Side-chain substitutions in an antibody Fv against a MoaD/ThiS family protein

The target, a MoaD/ThiS family protein from Ignisphaera aggregans: MNCIAKIKFLGRFKADVGFSSIDISIQGRTPIKSLLKELRQSYKTLSEVIDEDGTPRYDIMILINGVDINVVENLDELYIEDSDEILLVPITHGGSI

The starting Fv: VH: EVQLQQSGGELAKPGASVKMSCKSSGYTFSFQATHWAKQAAGAGLEWIGYIIPLSGSTAYNAAFKGKATLAADKSSSTAYMAAAALTSEDSAVYYCARGKNSELAYWGQGTTLTVSS VL: DVLMTQAPLTLPVSLGDQASISCRSSQALLNSNGDSLLEWYLQKPGQSPALLIYKASNRASGVPDRFSGSGSGTDFTLKISRVEAEDLGVYYCFQNFFNPRTFGGGTKLEIK

Predicted starting complex, target first:
């Protein structure tokens, strides 16, 4: 029991946030959307890729323990727990330069 | 980096209640637990509990369950501790503390509570 | 609750001496990553506590290298290689793994 989850940032997110990772205090489990809403409020670069309700947009990939959250049918039922690693990866889709 | 500014000292009568605050500057307030500790005059540190603002989760030392109530306001980056049914044994300095990670790297200056006997 | 036992309660030293403070927990503090979630704090007279060591052996930012932490599981030691005047105060160990979190009783480092 570590009581901590870790957020890791890659690419331009790492540069813009100013850290490679942030620890999050965990007791039990926390809805992923609660975390994403808070990240959007805390960092401008993330407010551009996460909607107000915590839904990620198409230009960010989010992995929990290596698994892309887009494989989950209902994001509202997805939680982070003790020792989880959450990776935020910027995605450039074709045509952006 | 992070600074914790606690509310001013309190003078209270037995049976009263108080609410003290701990305002965090900087970032990551919501992501990290804010811990509270008590130090009576000439005594060691006693852990009261913590609150995680992101989830609202709390943990308490059993000795303070029913005595202390912890709360957080994410919009103002402020943690609160309320204490009820005060006695002279509640007279102490109360600290808040938090970190960038789990360790308590940042401490408030302390709030002195004096409960008349 | 996890009992944290410090020894000695009072440690008189001369400036320049090595000082050694022990902390023992009633339960192992090892997490699943193998980290011992044991921290050391110094409270100088009239001040708030300040973090010295986390995860048993890592120095916090700005802490001089004369401070070192060691130990794992249940037995932990803080050493000061050469005591300076600004090191005087009360040292607390703190386990940050089990709820409720618990402090040790403190060790007062003072001049002989």
């Amino acid at each position: 029991m570590n009581c901590i989850a870790k957020i890791k940032f890659l690419g331009r997110f790492k540069a813009d946030v100013g850290f490679s990772s942030i620890d999050i205090s965990i007791q039990g489990r926390t809805p992923i959307k609660s975390l994403l809403k808070e990240l959007r409020q805390s960092y401008k670069t993330l407010s551009e890729v996460i909607d107000e309700d915590g839904t990620p947009r198409y230009d960010i990939m989010i992995l929990i323990n290596g698994v892309d959250i887009n494989v989950v049918e209902n994001l509202d039922e997805l939680y982070i727990e003790d020792s989880d690693e959450i990776l935020l990866v910027p995605i450039t889709h074709g045509g952006s330069i | 980096e992070v600074q914790l500014q606690q509310s001013g000292g309190e003078l209270a009568k037995p049976g009263a209640s108080v609410k003290m605050s701990c305002k965090s500057s900087g970032y990551t307030f919501s992501f990290q637990a804010t811990h509270w500790a008590k130090q009576a005059a000439g005594a060691g540190l006693e852990w009261i509990g913590y609150i995680i603002p992101l989830s609202g989760s709390t943990a308490y030392n059993a000795a303070f369950k029913g005595k202390a109530t912890l709360a957080a306001d994410k919009s103002s980056s402020t943690a609160y501790m309320a204490a009820a049914a005060l006695t002279s044994e509640d007279s102490a300095v109360y600290y808040c503390a938090r970190g960038k990670n789990s360790e308590l790297a940042y401490w408030g200056q302390g709030t002195t509570l004096t409960v008349s006997s | 609750d996890v009992l944290m036992t410090q020894a000695p309660l009072t440690l008189p030293v001369s400036l320049g001496d090595q000082a050694s403070i022990s902390c023992r927990s009633s339960q192992a503090l090892l997490n699943s990553n193998g980290d011992s979630l044991l921290e050391w704090y110094l409270q100088k007279p009239g001040q708030s506590p300040a973090l010295l060591i986390y995860k048993a052996s890592n120095r916090a930012s700005g802490v001089p290298d004369r401070f070192s932490g060691s130990g794992s599981g249940t037995d932990f030691t803080l050493k000061i290689s050469r005591v300076e005047a600004e090191d005087l105060g009360v040292y607390y160990c703190f386990q940050n793994f089990f709820n409720p979190r618990t402090f040790g009783g403190g060790t007062k480092l003072e001049i002989k």

The site comprised a target strand (I22 to I26), the neighboring helix (S34 to S42), loop residues including F19 and Q27, and the N-terminus. The heavy chain covered strand and helix, while the light chain reached the N-terminus. Numbering is sequential along each chain. All structures and binding effects here were computed, and none was measured. Each candidate was built on, and compared with, the best design so far, called the reference.

1. Heavy-chain Y27L, T28W and S57H brought a steep predicted decline from the starting design. Y27 had rested against target F19, T28 had grazed I22 and Y43, and S57 had lain against Q27. The candidate could not be placed reliably, so lost aromatic packing and added bulk remained equally plausible causes.

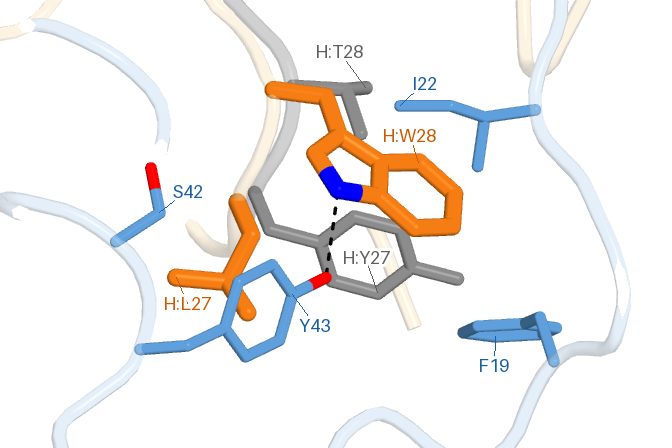
Heavy-chain T28W and Y27L near target F19, I22, S42 and Y43, with old side chains gray, new ones orange and target residues blue. In every panel, a dashed line is a polar contact in that particular model; the text goes by what most predictions agree on, which may be fewer bonds.

2. As a variant of the reference, heavy-chain F31N was a far weaker predicted binder. F31 had packed against target L35, E38 and L39 while its backbone hydrogen-bonded to that of S25. With asparagine, no dependable pose emerged. A small polar amide is probably a poor filler for this largely hydrophobic space.

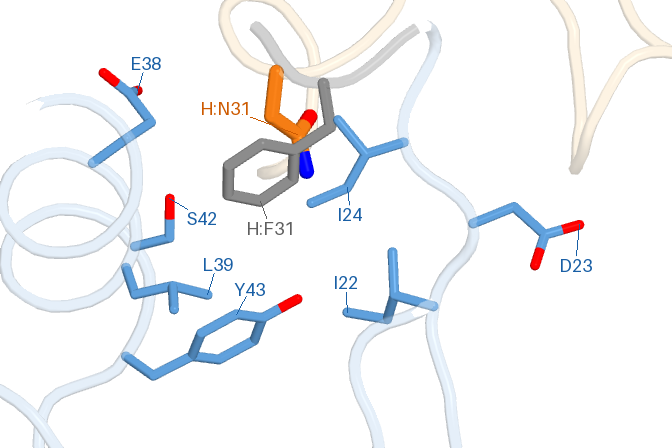
Heavy-chain F31N, overlaid on the reference pose, near target I22, I24, E38 and L39.

3. Computationally, the candidate carrying heavy-chain I52L with light-chain N31F and F97L bound very unfavorably compared with the reference. I52 had packed on target S25 and I26, N31 had hydrogen-bonded to N2, and F97 had covered M1. The new binding mode was uncertain, and no substitution could be singled out.

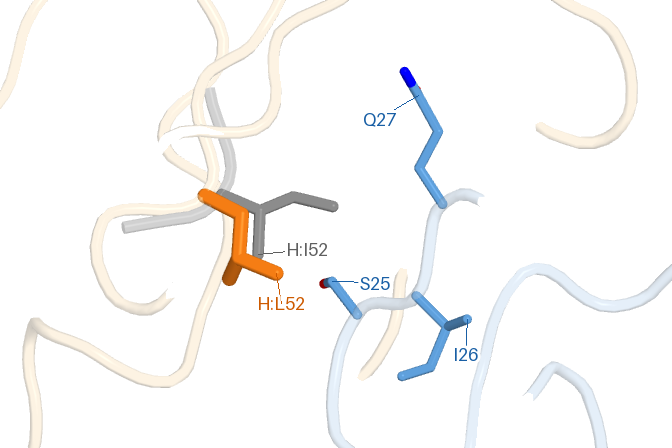
Heavy-chain I52L, overlaid on the reference pose, beside target S25, I26 and Q27.

4. Heavy-chain Y50N with light-chain N31P and L37V was expected to bind more weakly than the reference. N50 kept a hydrogen bond to target Q27, but the backbone bond from heavy-chain T58 to Q27 disappeared. P31, lacking the side-chain amide, let go of target N2, as did V37. New packing by heavy-chain I52 on Q27 and light-chain R101 on N2 apparently did not compensate.

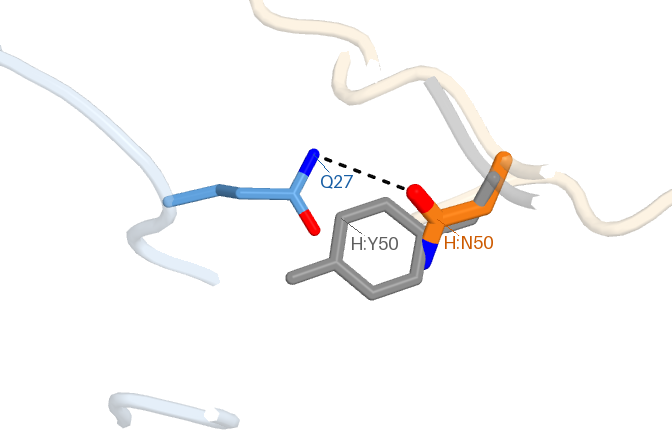
Heavy-chain Y50N beside target Q27.

5. With heavy-chain Y50L and K100I, predicted affinity decreased. Leucine could not supply the tyrosine's hydrogen bond and only brushed target Q27. I100 made marginal contact with target D23, where lysine had held nothing steadily. The lost bond was the likelier cause, though it was not isolated.

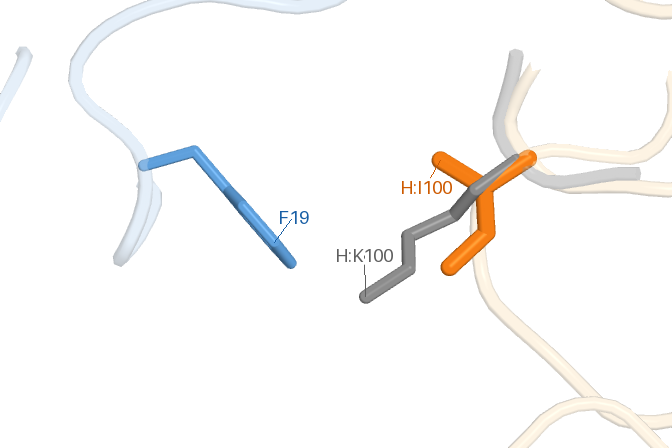
Heavy-chain K100I near target F19.

6. Heavy-chain S102R produced a sharp computed decline from the reference. The serine had sat against target I4, and with arginine the complex had no trustworthy pose. A long, charged side chain presumably fitted badly against that hydrophobic residue.

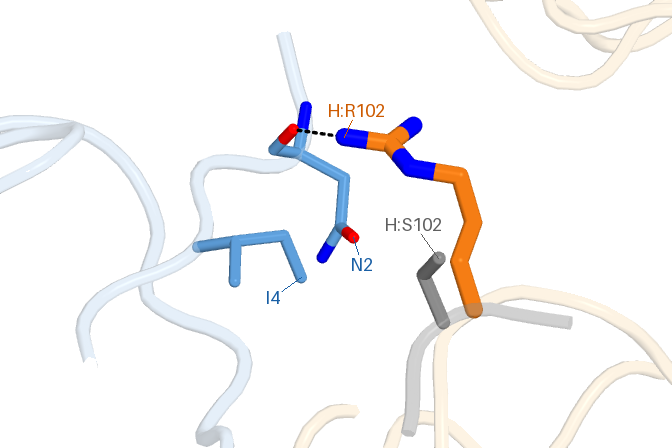
Heavy-chain S102R near target N2 and I4.

7. The candidate with heavy-chain F31L and L54Y and light-chain S32D was a much weaker predicted binder than the reference. F31 and L54 had shared the target helix at L35 and E38, and S32 had hydrogen-bonded to target N2. No convincing pose remained. Shrinking one helix contact while enlarging the other may have spoiled the fit, but the new charge could also have contributed.

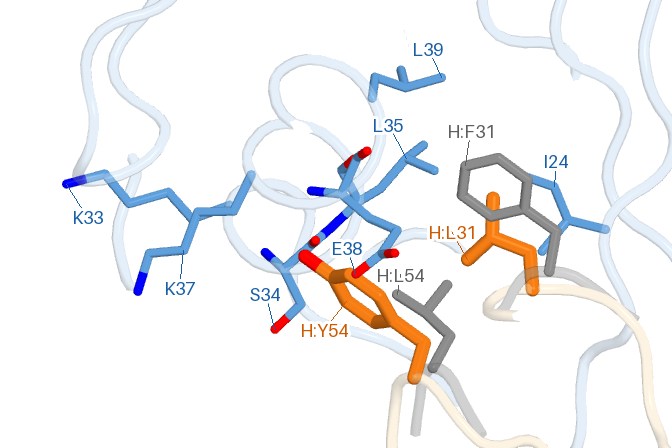
Heavy-chain F31L and L54Y, overlaid on the reference pose, near target I24, L35, E38 and L39.

8. Computationally, heavy-chain L54I and T58V with light-chain N33D bound comparably to the reference, and were not kept. I54 retained target T30, L35 and E38 and added S34. V58 preserved the bond to target Q27, which needs only backbone, and D33 stayed at the fringe of N2. Elsewhere, heavy-chain Q32 and S57 gained hydrogen bonds and K100 met target F19, without net benefit.

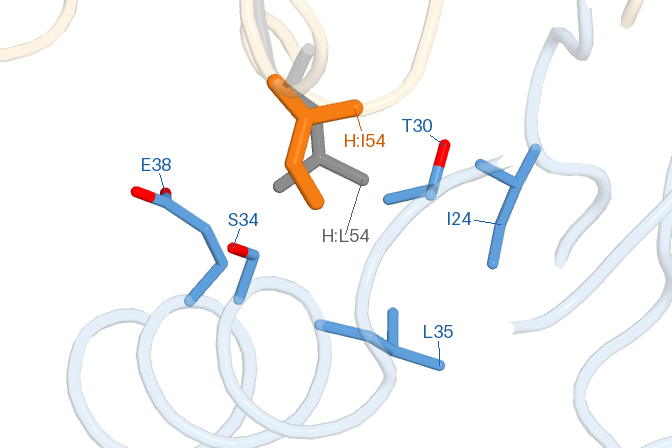
Heavy-chain L54I among target I24, T30, S34, L35 and E38.

9. The heavy-chain T58I and N101S variant was expected to bind more strongly than the reference, and replaced it. I58 kept the backbone bond to target Q27. N101 had merely packed on target D23, whereas S101 also hydrogen-bonded to it, as suits a hydroxyl beside an aspartate. Heavy-chain F31 additionally reached target I22, and Q32 bonded to S25. The serine offered the readier explanation, but the substitutions were not separated.

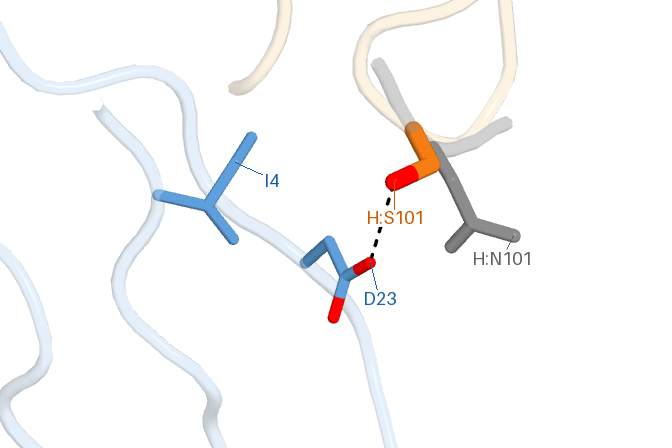
Heavy-chain N101S near target I4 and D23.

10. As a result of heavy-chain K100L, predicted affinity increased, and this candidate became the reference. Both lysine and leucine only skimmed target D23, and the bond from heavy-chain Q32 to target S25 was lost. The contacts did not explain the gain.

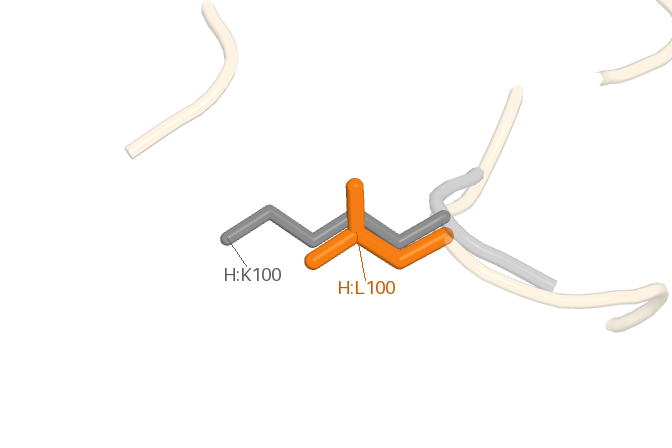
Heavy-chain K100L, with no target residue close enough to draw.

11. Heavy-chain Y50G gave a large predicted decline from the reference. The tyrosine had both hydrogen-bonded to and packed on target Q27, and without it the pose became unreliable. Since asparagine had kept the bond yet also appeared in a weaker candidate, the ring's bulk probably mattered alongside the hydroxyl.

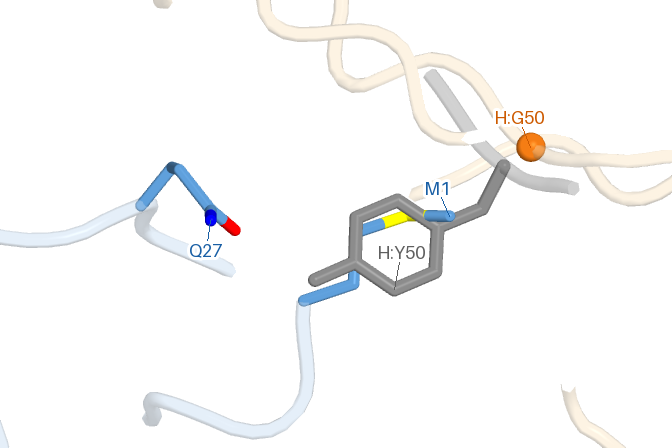
Heavy-chain Y50G near target M1 and Q27.

12. Heavy-chain S101N with light-chain F97M made a far weaker modelled binder than the reference. N101 still packed on target D23 but lost the hydrogen bond. M97 stayed on target M1, while its backbone bond shifted from N2 to M1. This fitted a preference for serine at 101, though losing the aromatic ring may have mattered as much.

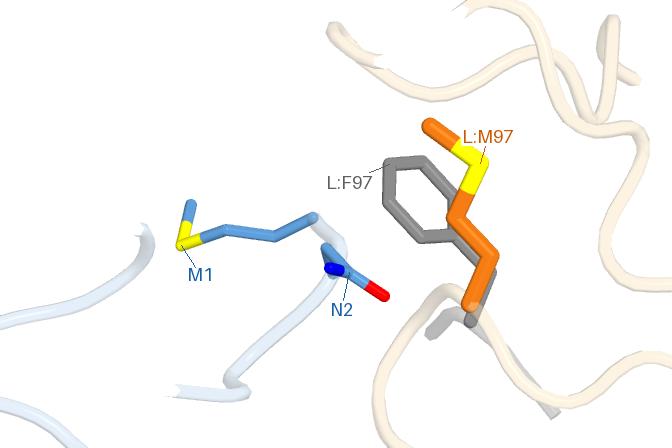
Light-chain F97M beside target M1 and N2.

13. Computationally, light-chain D35N bound about as well as the reference, and was not retained. Neither side chain steadily touched the target, so the charge there seemed unimportant.

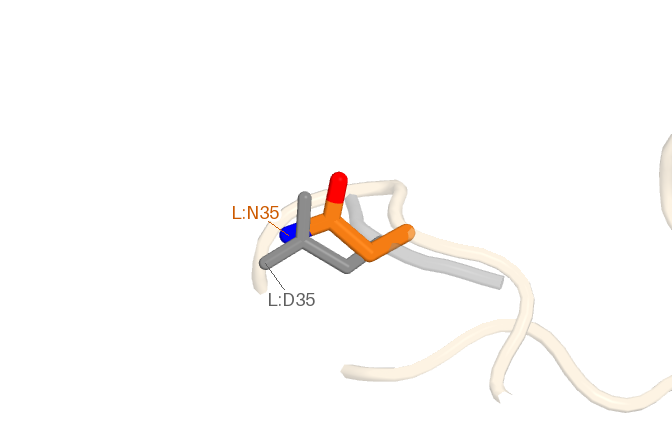
Light-chain D35N, with no target residue close enough to draw.

14. The heavy-chain S30P variant was expected to bind on par with the reference, which stayed unchanged. Proline gave up the hydrogen bond to target E38 but still packed against it, and heavy-chain T28 gained contact with target F19. That bond appeared dispensable.

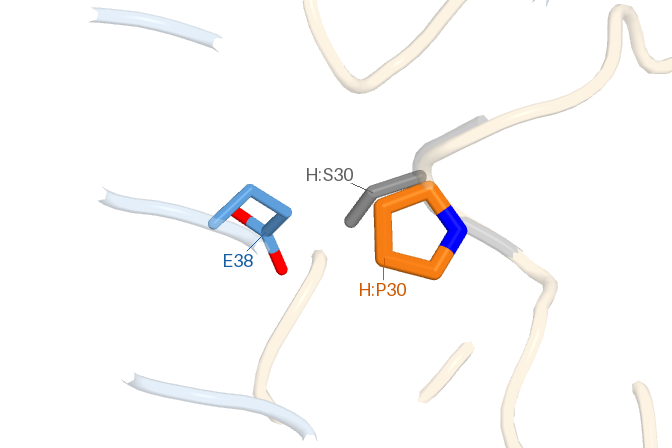
Heavy-chain S30P beside target E38.

15. With heavy-chain Q32L, S57H and I58L, predicted affinity fell steeply. Q32 had hydrogen-bonded to the backbone of target D23, which a leucine side chain cannot do, and S57 and I58 had both engaged Q27. No credible pose was obtained. S57H had now featured in two much weaker candidates, though never alone.

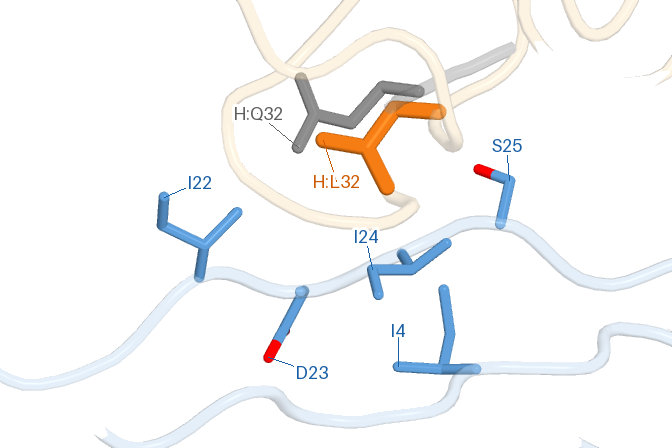
Heavy-chain Q32L, overlaid on the reference pose, near target I4 and I22 to S25.

16. Heavy-chain I52L caused a large computed decline from the reference. Leucine still packed on target S25 and I26, and heavy-chain Q32 regained its bond to S25. However, heavy-chain A33 lost its backbone bond to target S25, Y50 its packing on Q27, and L54 its contact with T30. Moving the side-chain branch outward probably disturbed the seating of both loops, and may have contributed in candidate 3 as well.

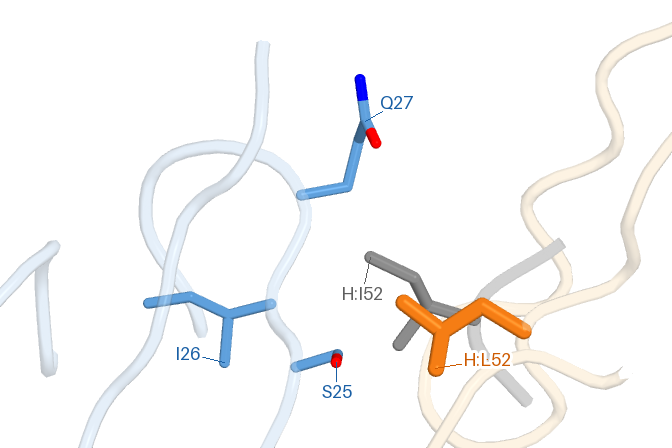
Heavy-chain I52L beside target S25, I26 and Q27.

17. The candidate with heavy-chain S30P, I58T and A105S was a stronger predicted binder than the reference, and was adopted. P30 again packed on target E38 without the hydrogen bond, T58 kept the backbone bond to Q27, and neither residue at 105 held the target steadily. S30P alone had been neutral, and the contacts did not account for the improvement.

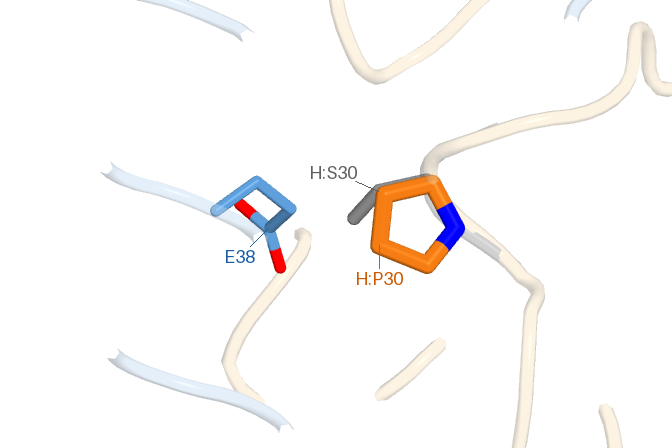
Heavy-chain S30P against target E38.

Candidate 17 was the best overall, with a confidently modelled interface and far better predicted binding than the start. It carried heavy-chain S30P, K100L, N101S and A105S, with position 58 back at threonine.

The final Fv: VH: EVQLQQSGGELAKPGASVKMSCKSSGYTFPFQATHWAKQAAGAGLEWIGYIIPLSGSTAYNAAFKGKATLAADKSSSTAYMAAAALTSEDSAVYYCARGLSSELSYWGQGTTLTVSS VL: DVLMTQAPLTLPVSLGDQASISCRSSQALLNSNGDSLLEWYLQKPGQSPALLIYKASNRASGVPDRFSGSGSGTDFTLKISRVEAEDLGVYYCFQNFFNPRTFGGGTKLEIK

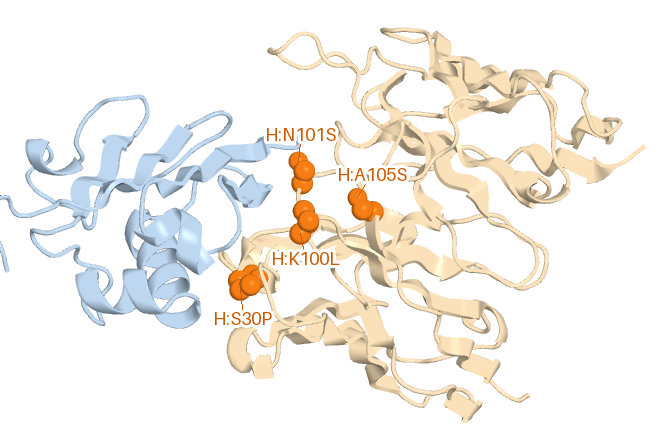
The final complex, with the target pale blue, the binder pale orange and side chains that differ from the start as orange spheres.

Against this target, the predictions favored a heavy chain that gripped the strand and helix together. It needed a large hydrophobic side chain at 31, phenylalanine, against target I22, L35, E38 and L39, with hydrogen bonds from heavy-chain 31 to 33 along target D23 to S25. It also needed beta-branched isoleucine at 52 on target S25 and I26, tyrosine at 50 on Q27, and a small residue at 102 against I4. Serine at 101, bonding to target D23, and leucine at 100 were favored. Heavy-chain Y27 on target F19, the heavy-chain K74 salt bridge to E38, and light-chain F97 on M1 were present at both start and finish, but none was tested alone.

There was room for leucine or isoleucine at heavy-chain 54, threonine, valine or isoleucine at 58, and serine or proline at 30. The clearest things to avoid were heavy-chain F31N, Y50G, I52L and S102R, each of which sharply weakened predicted binding on its own.